The target is the regulatory protein TetR from Frankiaceae.

Target sequence: MASARYTVFVASLDTQSPAGVEVRKDARGVQTRELLLRAAERLFAEQGIARTSTRQITAEAGISRDAVHYHFGSKSGLVLAIVDSRTGELRSDLERLFAVNVPDRDVTVRDIARAMVAAAAEMAQHETGQYYHPFLIALMNDPEYRHLVSSRATPESDAVVARLTPLTPDIGTAERLFRVASAMTLIIFGTGNGTLAKWVGSQVETTRRHLSMMLTDTVANILAGGSSPEKDAGPEKDAGPGDEAGPSGRDAF

Starting binder sequence: SFEELLKKLEEKFEEMKNGKFDVNKFKELLEIIFKASKELDKEEIKIIIKLLKKMKKYVSKKADESKAYLVAFLYVDIILPNVEKLL

Here is the predicted structure of the unmutated complex.
């Protein structure tokens, strides 16, 4: 039977927010900081961190030469602020996507993979967000700065680890972290510079949608482990009757 | 009423088809659909599933042309199975 309970949802449809805009009432200092973050992110993505000076960044943003020092302390502080800003956005998107799993008891590794790929694809389609994964590629390849991405957890990685942990009770923390890092790395290259898609597309005809589904499948396999069953040497029992070992599947990847 | 909700949902979807596609509005529409679906009876959910499948077909056809439509496809591909679980 029809119910009056729908009034709230109808009202929500009448008041949908303008696309992609979240207006803050903060002072001009917040806008200046954001302009520096986006200019730096793009320049780092296009020419590398080492080749990009803070002077270039402030000139690109149309802001005083002191502003990087004032807002971020250093070029390293600016690099960290980009990562913190984007991983915070990705964490928020992941949490929203995880919240649609009803009932929560039915969440699978593939649901995690879908959310990760969808959030990354959304970042990659934004006018400024499109530079984030290319920036991370430049960062990971920079001997001076790469430790800033490899030395700590982020809000994004924490959200993924939290959801994966109850689904992977039989592995230790190091393996779980390795799987999450591997999945995130694949997504960075799968969405950041087009190399994976271009290489596949040079060999067979495919579509952007199909490539995204293959990326999701591969991310899910990384998170789940994907190991072939080998007769588990985990029971390190005494040599008994010969084991009928299955196919060997002890890949590190 | 459910009929009023459904009419509004369909109107919002048609508006999105007629202008520059805005993936953020599409995601908001999906979130409203999902939240409403938790309040619906099973026959109403079946009708919503038909609408979601129509929306998925539409964005799927355009996903190869536009990153915005690809994101929309990925989002509806998450939402639709979760609404189906409510049956």
């Amino acid at each position: 039977m029809a119910s009056a309970r729908y009034t709230v949802f109808v009202a929500s449809l009448d008041t949908q927010s303008p696309a992609g805009v979240e207006v803050r009432k903060d002072a001009r200092g917040v806008q200046t900081r954001e302009l520096l973050l986006r200019a730096a992110e793009r320049l780092f993505a296009e020419q590398g961190i080492a080749r990009t000076s803070t002077r270039q960044i402030t000139a690109e943003a149309g802001i005083s030469r002191d502003a990087v020092h004032y807002h971020f302390g250093s070029k390293s502080g600016l690099v960290l602020a980009i990562v913190d800003s984007r991983t915070g956005e990705l964490r928020s998107d992941l949490e929203r996507l995880f919240a649609v799993n009803v009932p929560d008891r039915d969440v699978t590794v593939r649901d995690i993979a879908r959310a990760m790929v969808a959030a990354a694809a959304e970042m990659a389609q934004h006018e400024t967000g499109q530079y984030y994964h290319p920036f991370l590629i430049a960062l990971m390849n920079d001997p001076e700065y790469r430790h800033l991405v490899s030395s700590r957890a982020t809000p994004e990685s924490d959200a993924v680890v939290a959801r994966l942990t109850p689904l992977t009770p039989d592995i230790g923390t190091a393996e779980r972290l390795f799987r999450v890092a591997s999945a995130m790395t694949l997504i960075i290259f799968g969405t950041g510079n087009g190399t994976l898609a271009k290489w596949v597309g040079s060999q067979v005809e495919t579509t952007r949608r199909h490539l995204s589904m293959m990326l999701t499948d591969t991310v899910a396999n990384i998170l789940a482990g994907g190991s072939s069953p080998e007769k588990d040497a985990g029971p390190e029992k005494d040599a008994g009757p010969g084991d009928e070992a299955g196919p060997s599947g002890r890949d590190a990847f | 009423s459910f009929e009023e909700l459904l009419k509004k949902l369909e109107e919002k979807f048609e508006e999105m088809k007629n202008g520059k596609f805005d993936v953020n509005k599409f995601k908001e529409l999906l979130e409203i659909i999902f939240k409403a679906s938790k309040e619906l009876d099973k026959e109403e959910i079946k009708i919503i599933i038909k609408l979601l499948k129509k929306m998925k077909k539409y964005v799927s056809k355009k996903a190869d042309e536009s990153k915005a439509y690809l994101v929309a496809f990925l989002y509806v591909d998450i939402i639709l199975p979760n609404v189906e679980k409510l049956l």

All structures and binding outcomes described here are computed predictions, not measurements.

The first variant combines E44K and F73W. Binder E44 hydrogen-bonds to target Y6, and F73 rests against target R209 and M213. Predicted affinity rises, and this becomes the parent sequence. The binder shifts, K44 has no lasting contact, and W73 keeps both partners while binder D64 gains a salt bridge to R209. The larger ring may cover this patch better, though neither mutation is tested alone.

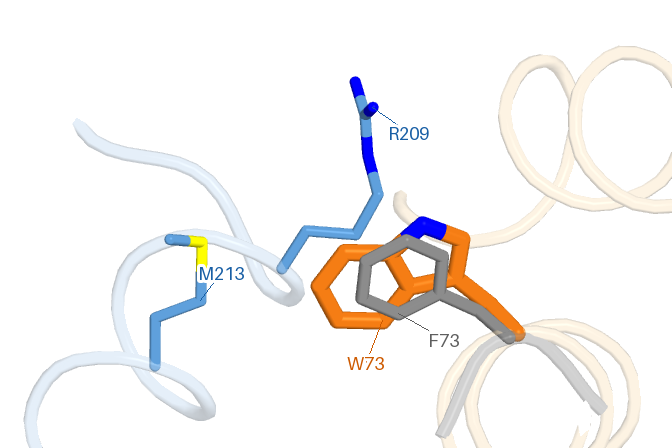
F73W beside target R209 and M213, with the old side chain in gray, the new one in orange and target residues in blue. Each close-up shows one of several predicted models, with close polar atoms joined by dashes; the text goes by what most predictions agree on, which may be fewer bonds.

W73L and L74N change that tryptophan and its neighbor, a leucine lying against target A118. Predicted binding is much weaker. L73 loses target M213, and N74 puts a polar amide against A118. Both changes plausibly erode hydrophobic packing.

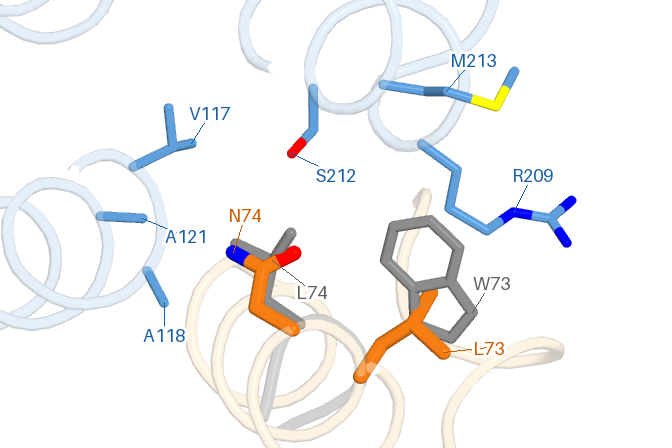
W73L and L74N near target A118, R209 and M213.

K38H alters a residue with no stable target contact, while N82D replaces an asparagine that touches target V100 and hydrogen-bonds to N101. The pair is predicted to destabilize the complex greatly. H38 makes no contact either, and D82 only grazes V100. The lost contacts make position 82 the likelier cause.

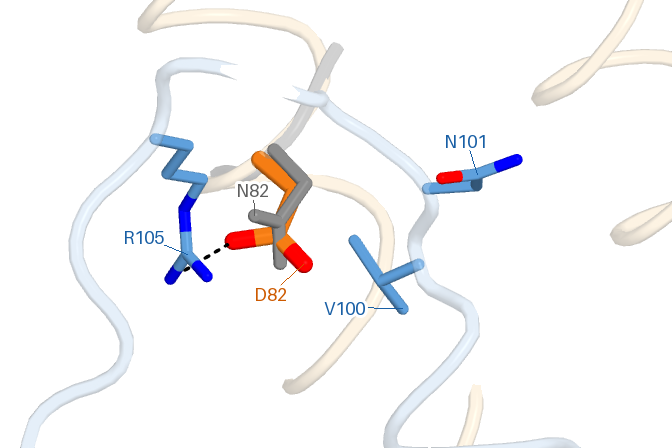
N82D near target V100, N101 and R105.

N82F tries an aromatic ring at the same site, alongside E65A, whose glutamate just brushes target R208. Predicted affinity falls. A65 makes no steady contact, and F82 touches target V100 and D111 but gives up N101. Added bulk may be a poor substitute for the small amide.

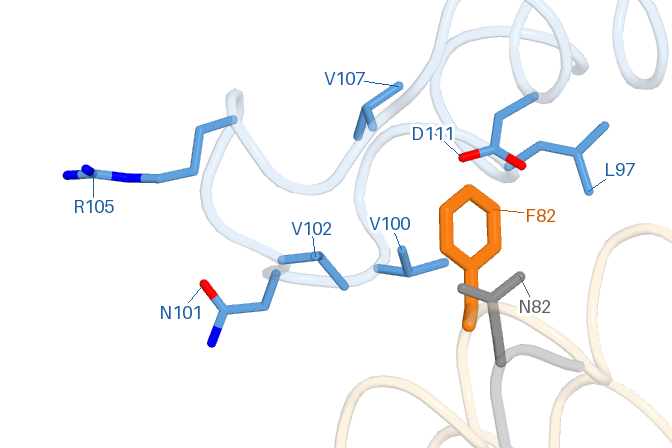
N82F among target V100, N101 and D111.

The next variant carries K27N and K85R. Binder K27 forms a salt bridge with target E122, whereas K85 has no regular partner. It is expected to be a much weaker binder. N27 hardly reaches E122, and R85 only skims target V102. Losing the charge pair is the most evident explanation.

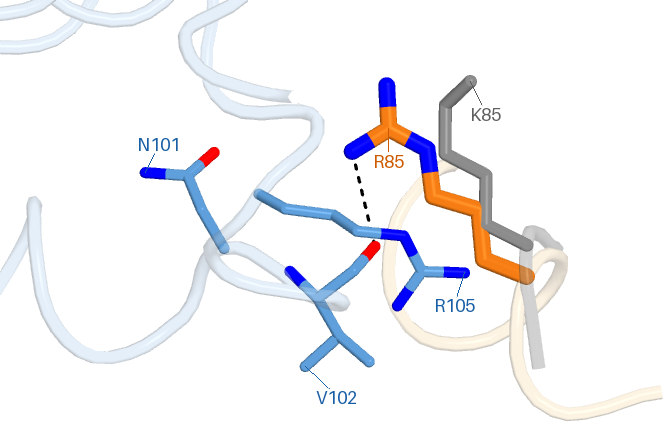
K85R near target N101, V102 and R105.

D64E lengthens a loop aspartate that touches target T207, hydrogen-bonds to the backbone of R208 and R209, and pairs with R209's charge. It comes with L74V, at the contact with target A118. The variant is predicted to bind more weakly. E64 keeps the salt bridge and V74 still meets A118, but the binder moves and its Y75 loses A118. Side-chain length may matter at either site.

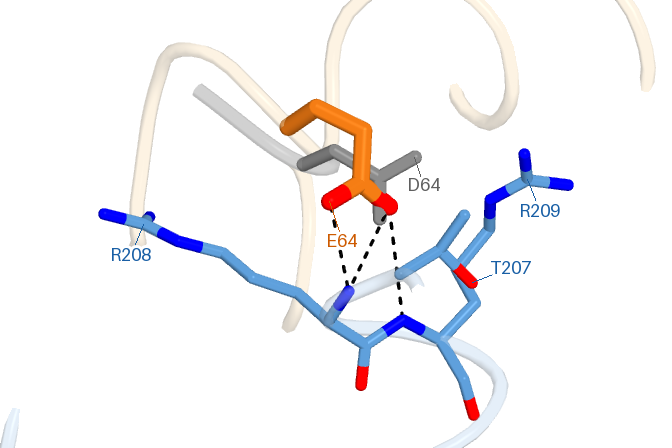
D64E with target T207, R208 and R209, the old binder overlaid on the new pose.

S60E replaces a serine at the fringe of target R209, and W73Y changes the ring covering R209 and M213. Predicted affinity is about the same, so the parent sequence stays. E60 gains a salt bridge to R209, while Y73 loses M213 and binder Y75 loses its hydrogen bond to target E122. Gains and losses may cancel.

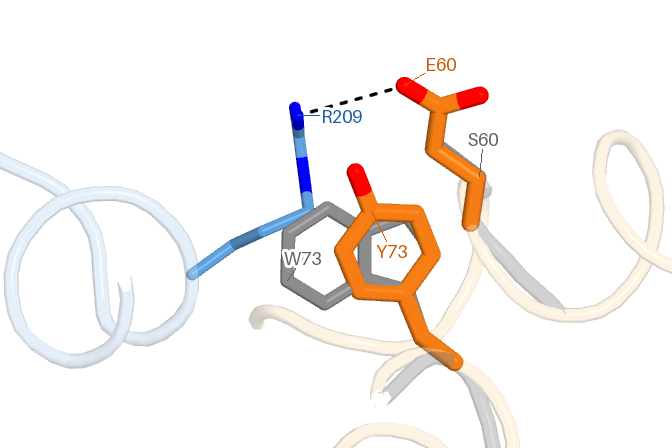
S60E and W73Y around target R209, the old binder overlaid on the new pose.

V23S changes a valine in slight contact with target Q125, and D64L replaces the aspartate bonded to target R208 and R209. Predicted affinity falls sharply. S23 hydrogen-bonds to Q125, but L64 retains only target T207. A leucine side chain offers neither hydrogen bonds nor charge, which probably outweighs the serine's new bond.

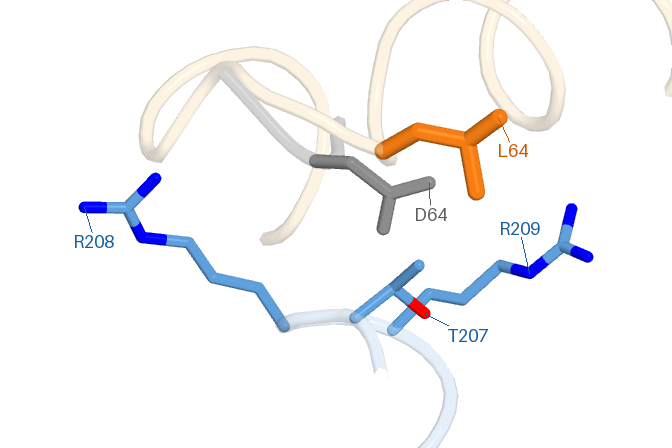
D64L beside target T207, R208 and R209.

V23F puts a ring in place of that same valine, and K44E restores the starting glutamate where the lysine has no steady partner. Together they are predicted to stabilize the complex, and both are carried forward. The pose shifts, and F23 lies against target E122 and Q125, while E44 still has no lasting contact. The ring's greater reach is the likelier source of the gain.

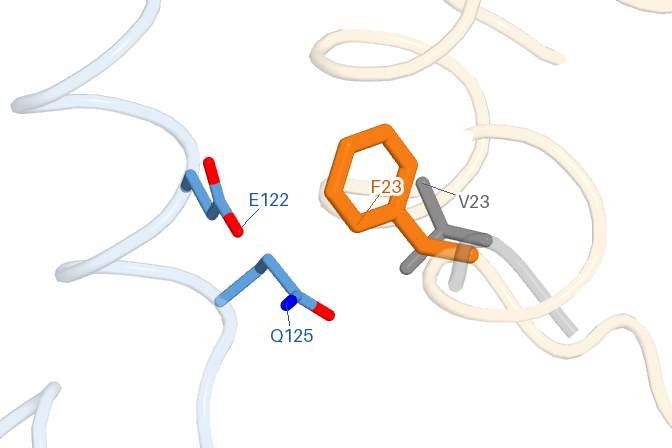
V23F beside target E122 and Q125.

L40A and V71A shorten two side chains. Binder L40 has no consistent target contact, while V71 touches target A121, E122 and Q125. This variant is predicted to bind more tightly and becomes the parent sequence. A71 keeps only A121, A40 brushes target R5 and Y6, and the binder's first helix gains contacts with target S3 and Y6. Removing bulk may let the two surfaces settle together.

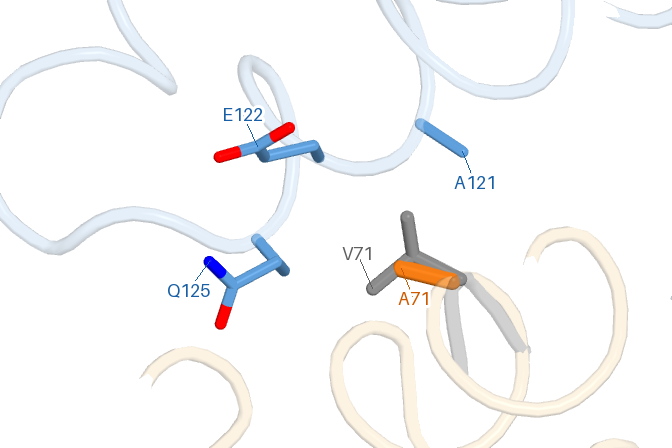
V71A with target A121, E122 and Q125, the old binder overlaid on the new pose.

L74E and N82E introduce acids where the leucine touches target A118 and S212 and the asparagine touches V100. Predicted binding is far weaker. Yet E74 hydrogen-bonds to S212, and E82 bonds to the backbone of target V102 and pairs with R105. These bonds may not repay the cost of stripping water from charged groups, and binder Y75 also loses A118.

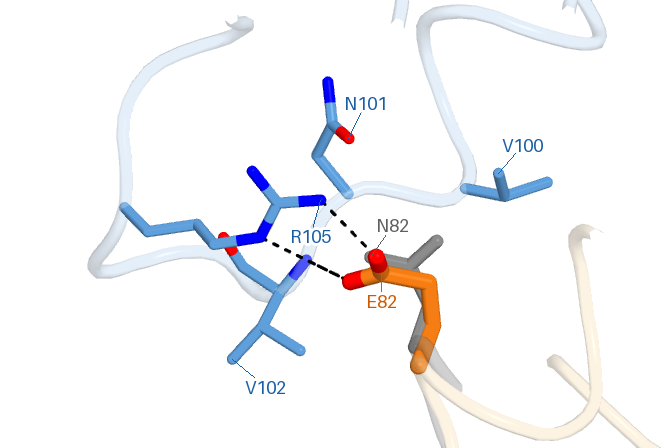
N82E near target V100, V102 and R105.

K67F replaces a lysine resting on target Q125, and I78E an isoleucine against target L97 and R114. Predicted affinity drops steeply. F67 adds target G192, N193 and R208, and E78 forms a salt bridge with R114. A charge beside the nonpolar L97 is a plausible culprit, although the new ring could share the blame.

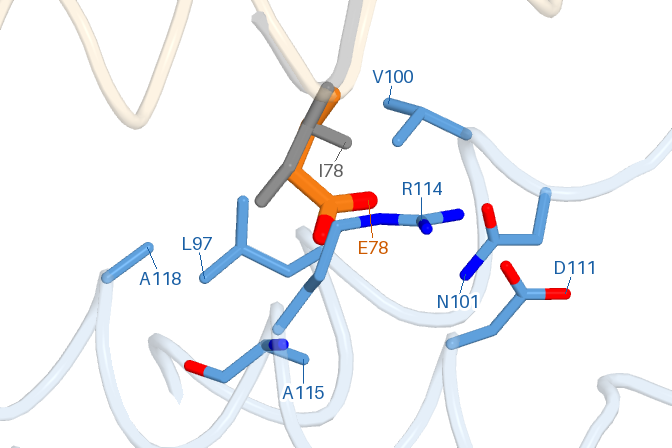
I78E near target L97 and R114.

E31A removes a salt bridge to target R96, and I32V trims a residue touching target F9, S12 and L13. Predicted binding is essentially unchanged, and the variant is not kept. A31 has no steady contact, and V32 holds only L13. The lost contacts appear to contribute little.

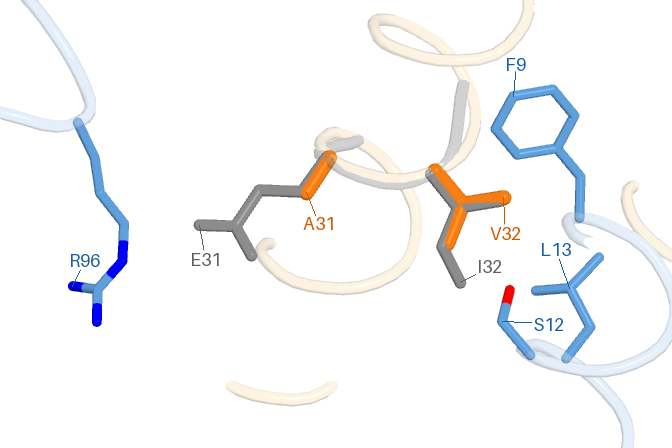
E31A and I32V with target F9, S12, L13 and R96.

S60D changes the serine grazing target R209, while D64E again extends the aspartate bonded to R208 and R209. The result is expected to be a weaker binder. Both acids form salt bridges with R209, and E64 keeps the backbone hydrogen bonds, so the contacts offer no clear explanation. Both variants containing E64 fare worse, hinting that the shorter aspartate fits better.

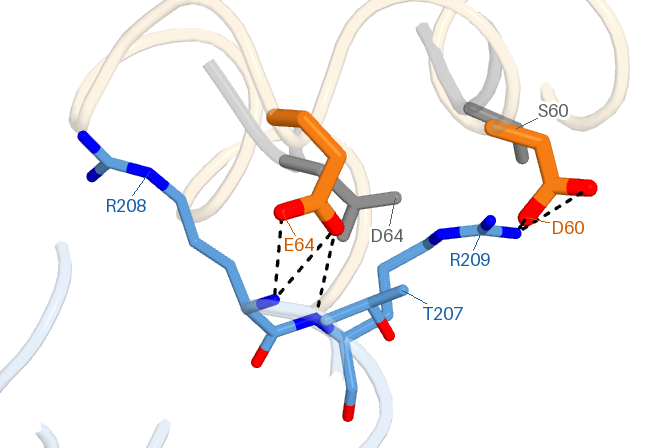
S60D and D64E near target T207, R208 and R209.

K27S replaces a lysine now bridging target D93 and E122, and E31V replaces the glutamate paired with target R96. Predicted affinity falls. S27 has no stable contact, and V31 scarcely meets R96. Since E31A was tolerated and K27N also accompanied a decline, the lysine looks like the more important loss.

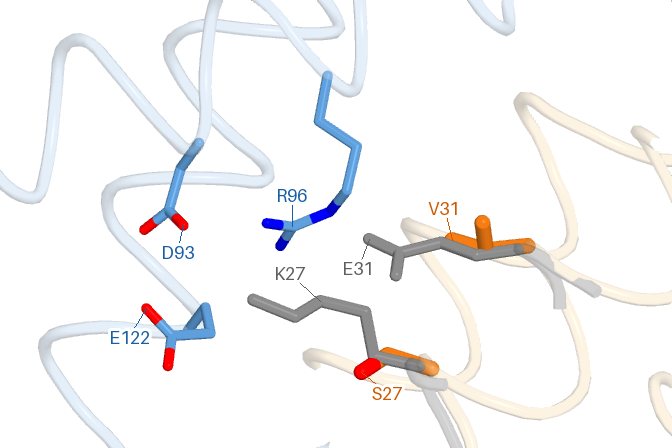
K27S and E31V near target D93, R96 and E122.

E4V changes a glutamate lying against target V10, and A40F enlarges the alanine near target R5 and Y6. Predicted affinity holds roughly steady, leaving the parent sequence in place. V4 only grazes V10, and F40 meets Y6 while binder E44 stops packing there. One contact may simply replace another. This tolerance of a large ring also suggests that small size at position 40 is not essential.

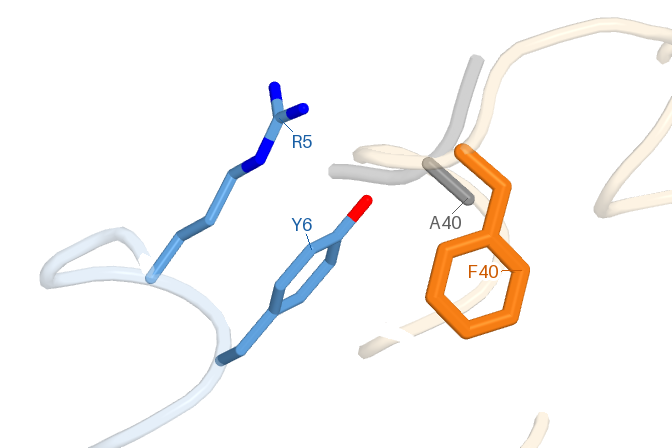
A40F beside target R5 and Y6.

Y75W enlarges a tyrosine that touches target L97 and A118 and hydrogen-bonds to E122, and N82Y replaces the asparagine against target V100. The pair is predicted to destabilize the complex. W75 adds target D93 and trades the E122 bond for one to A118's backbone. Y82 moves to target V102, and binder I79 loses V100. The larger rings may disturb an already close fit.

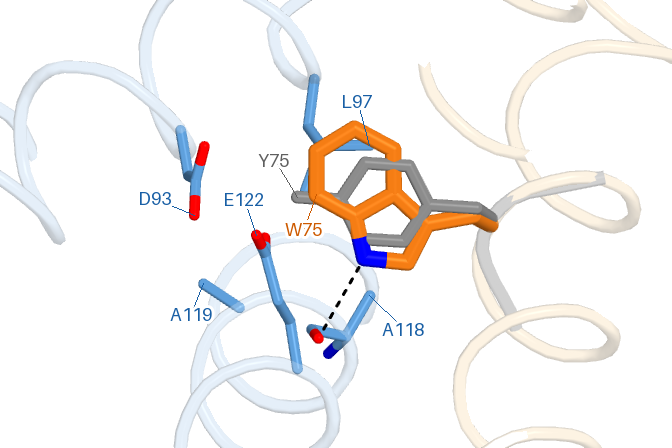
Y75W among target D93, L97, A118 and E122.

F23Y adds a hydroxyl to the ring against target E122 and Q125, and A71G removes the methyl touching target A121. The variant is predicted to bind far more weakly. Y23 keeps both partners, but G71 has little contact with A121, and binder Y75 loses target A118 and E122. Glycine may leave a gap and loosen the helix, though the hydroxyl's effect cannot be separated.

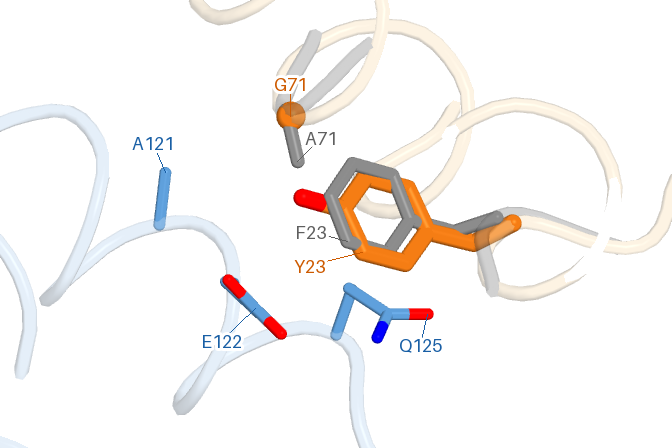
F23Y and A71G near target A121, E122 and Q125.

The best design overall carries V23F, L40A, V71A and F73W. Its interface is modelled with confidence, and its predicted binding is much stronger than that of the starting binder.

Final binder sequence: SFEELLKKLEEKFEEMKNGKFDFNKFKELLEIIFKASKEADKEEIKIIIKLLKKMKKYVSKKADESKAYLAAWLYVDIILPNVEKLL

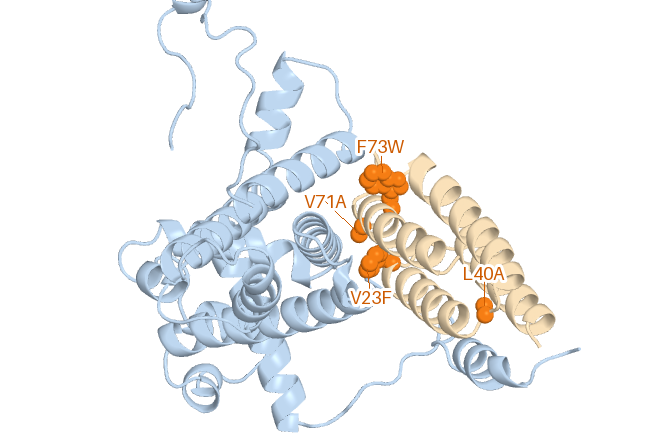
The final complex, with the target in pale blue, the binder in pale orange and side chains that differ from the start as orange spheres.

Because mutations come in pairs, preferences at single positions remain inferences. The predictions favor a largely nonpolar face on the binder's fourth helix: alanine at 71 against target A121, an aromatic at 73 over R209, leucine at 74 against A118, tyrosine at 75 reaching E122, and isoleucine at 78 against L97. Around that face, they favor binder F23 against target E122 and Q125, K27 between target D93 and E122, D64 at target R208 and R209, and N82 beside target V100. Binder positions 4, 31, 32 and 40 appear more forgiving.

The predictions argue against polar or charged residues at binder positions 74 and 78, acids or large rings at 82, glycine at 71, and replacing K27 or D64. Extra salt bridges do not reliably raise predicted affinity, and preserving the close nonpolar fit appears to matter more.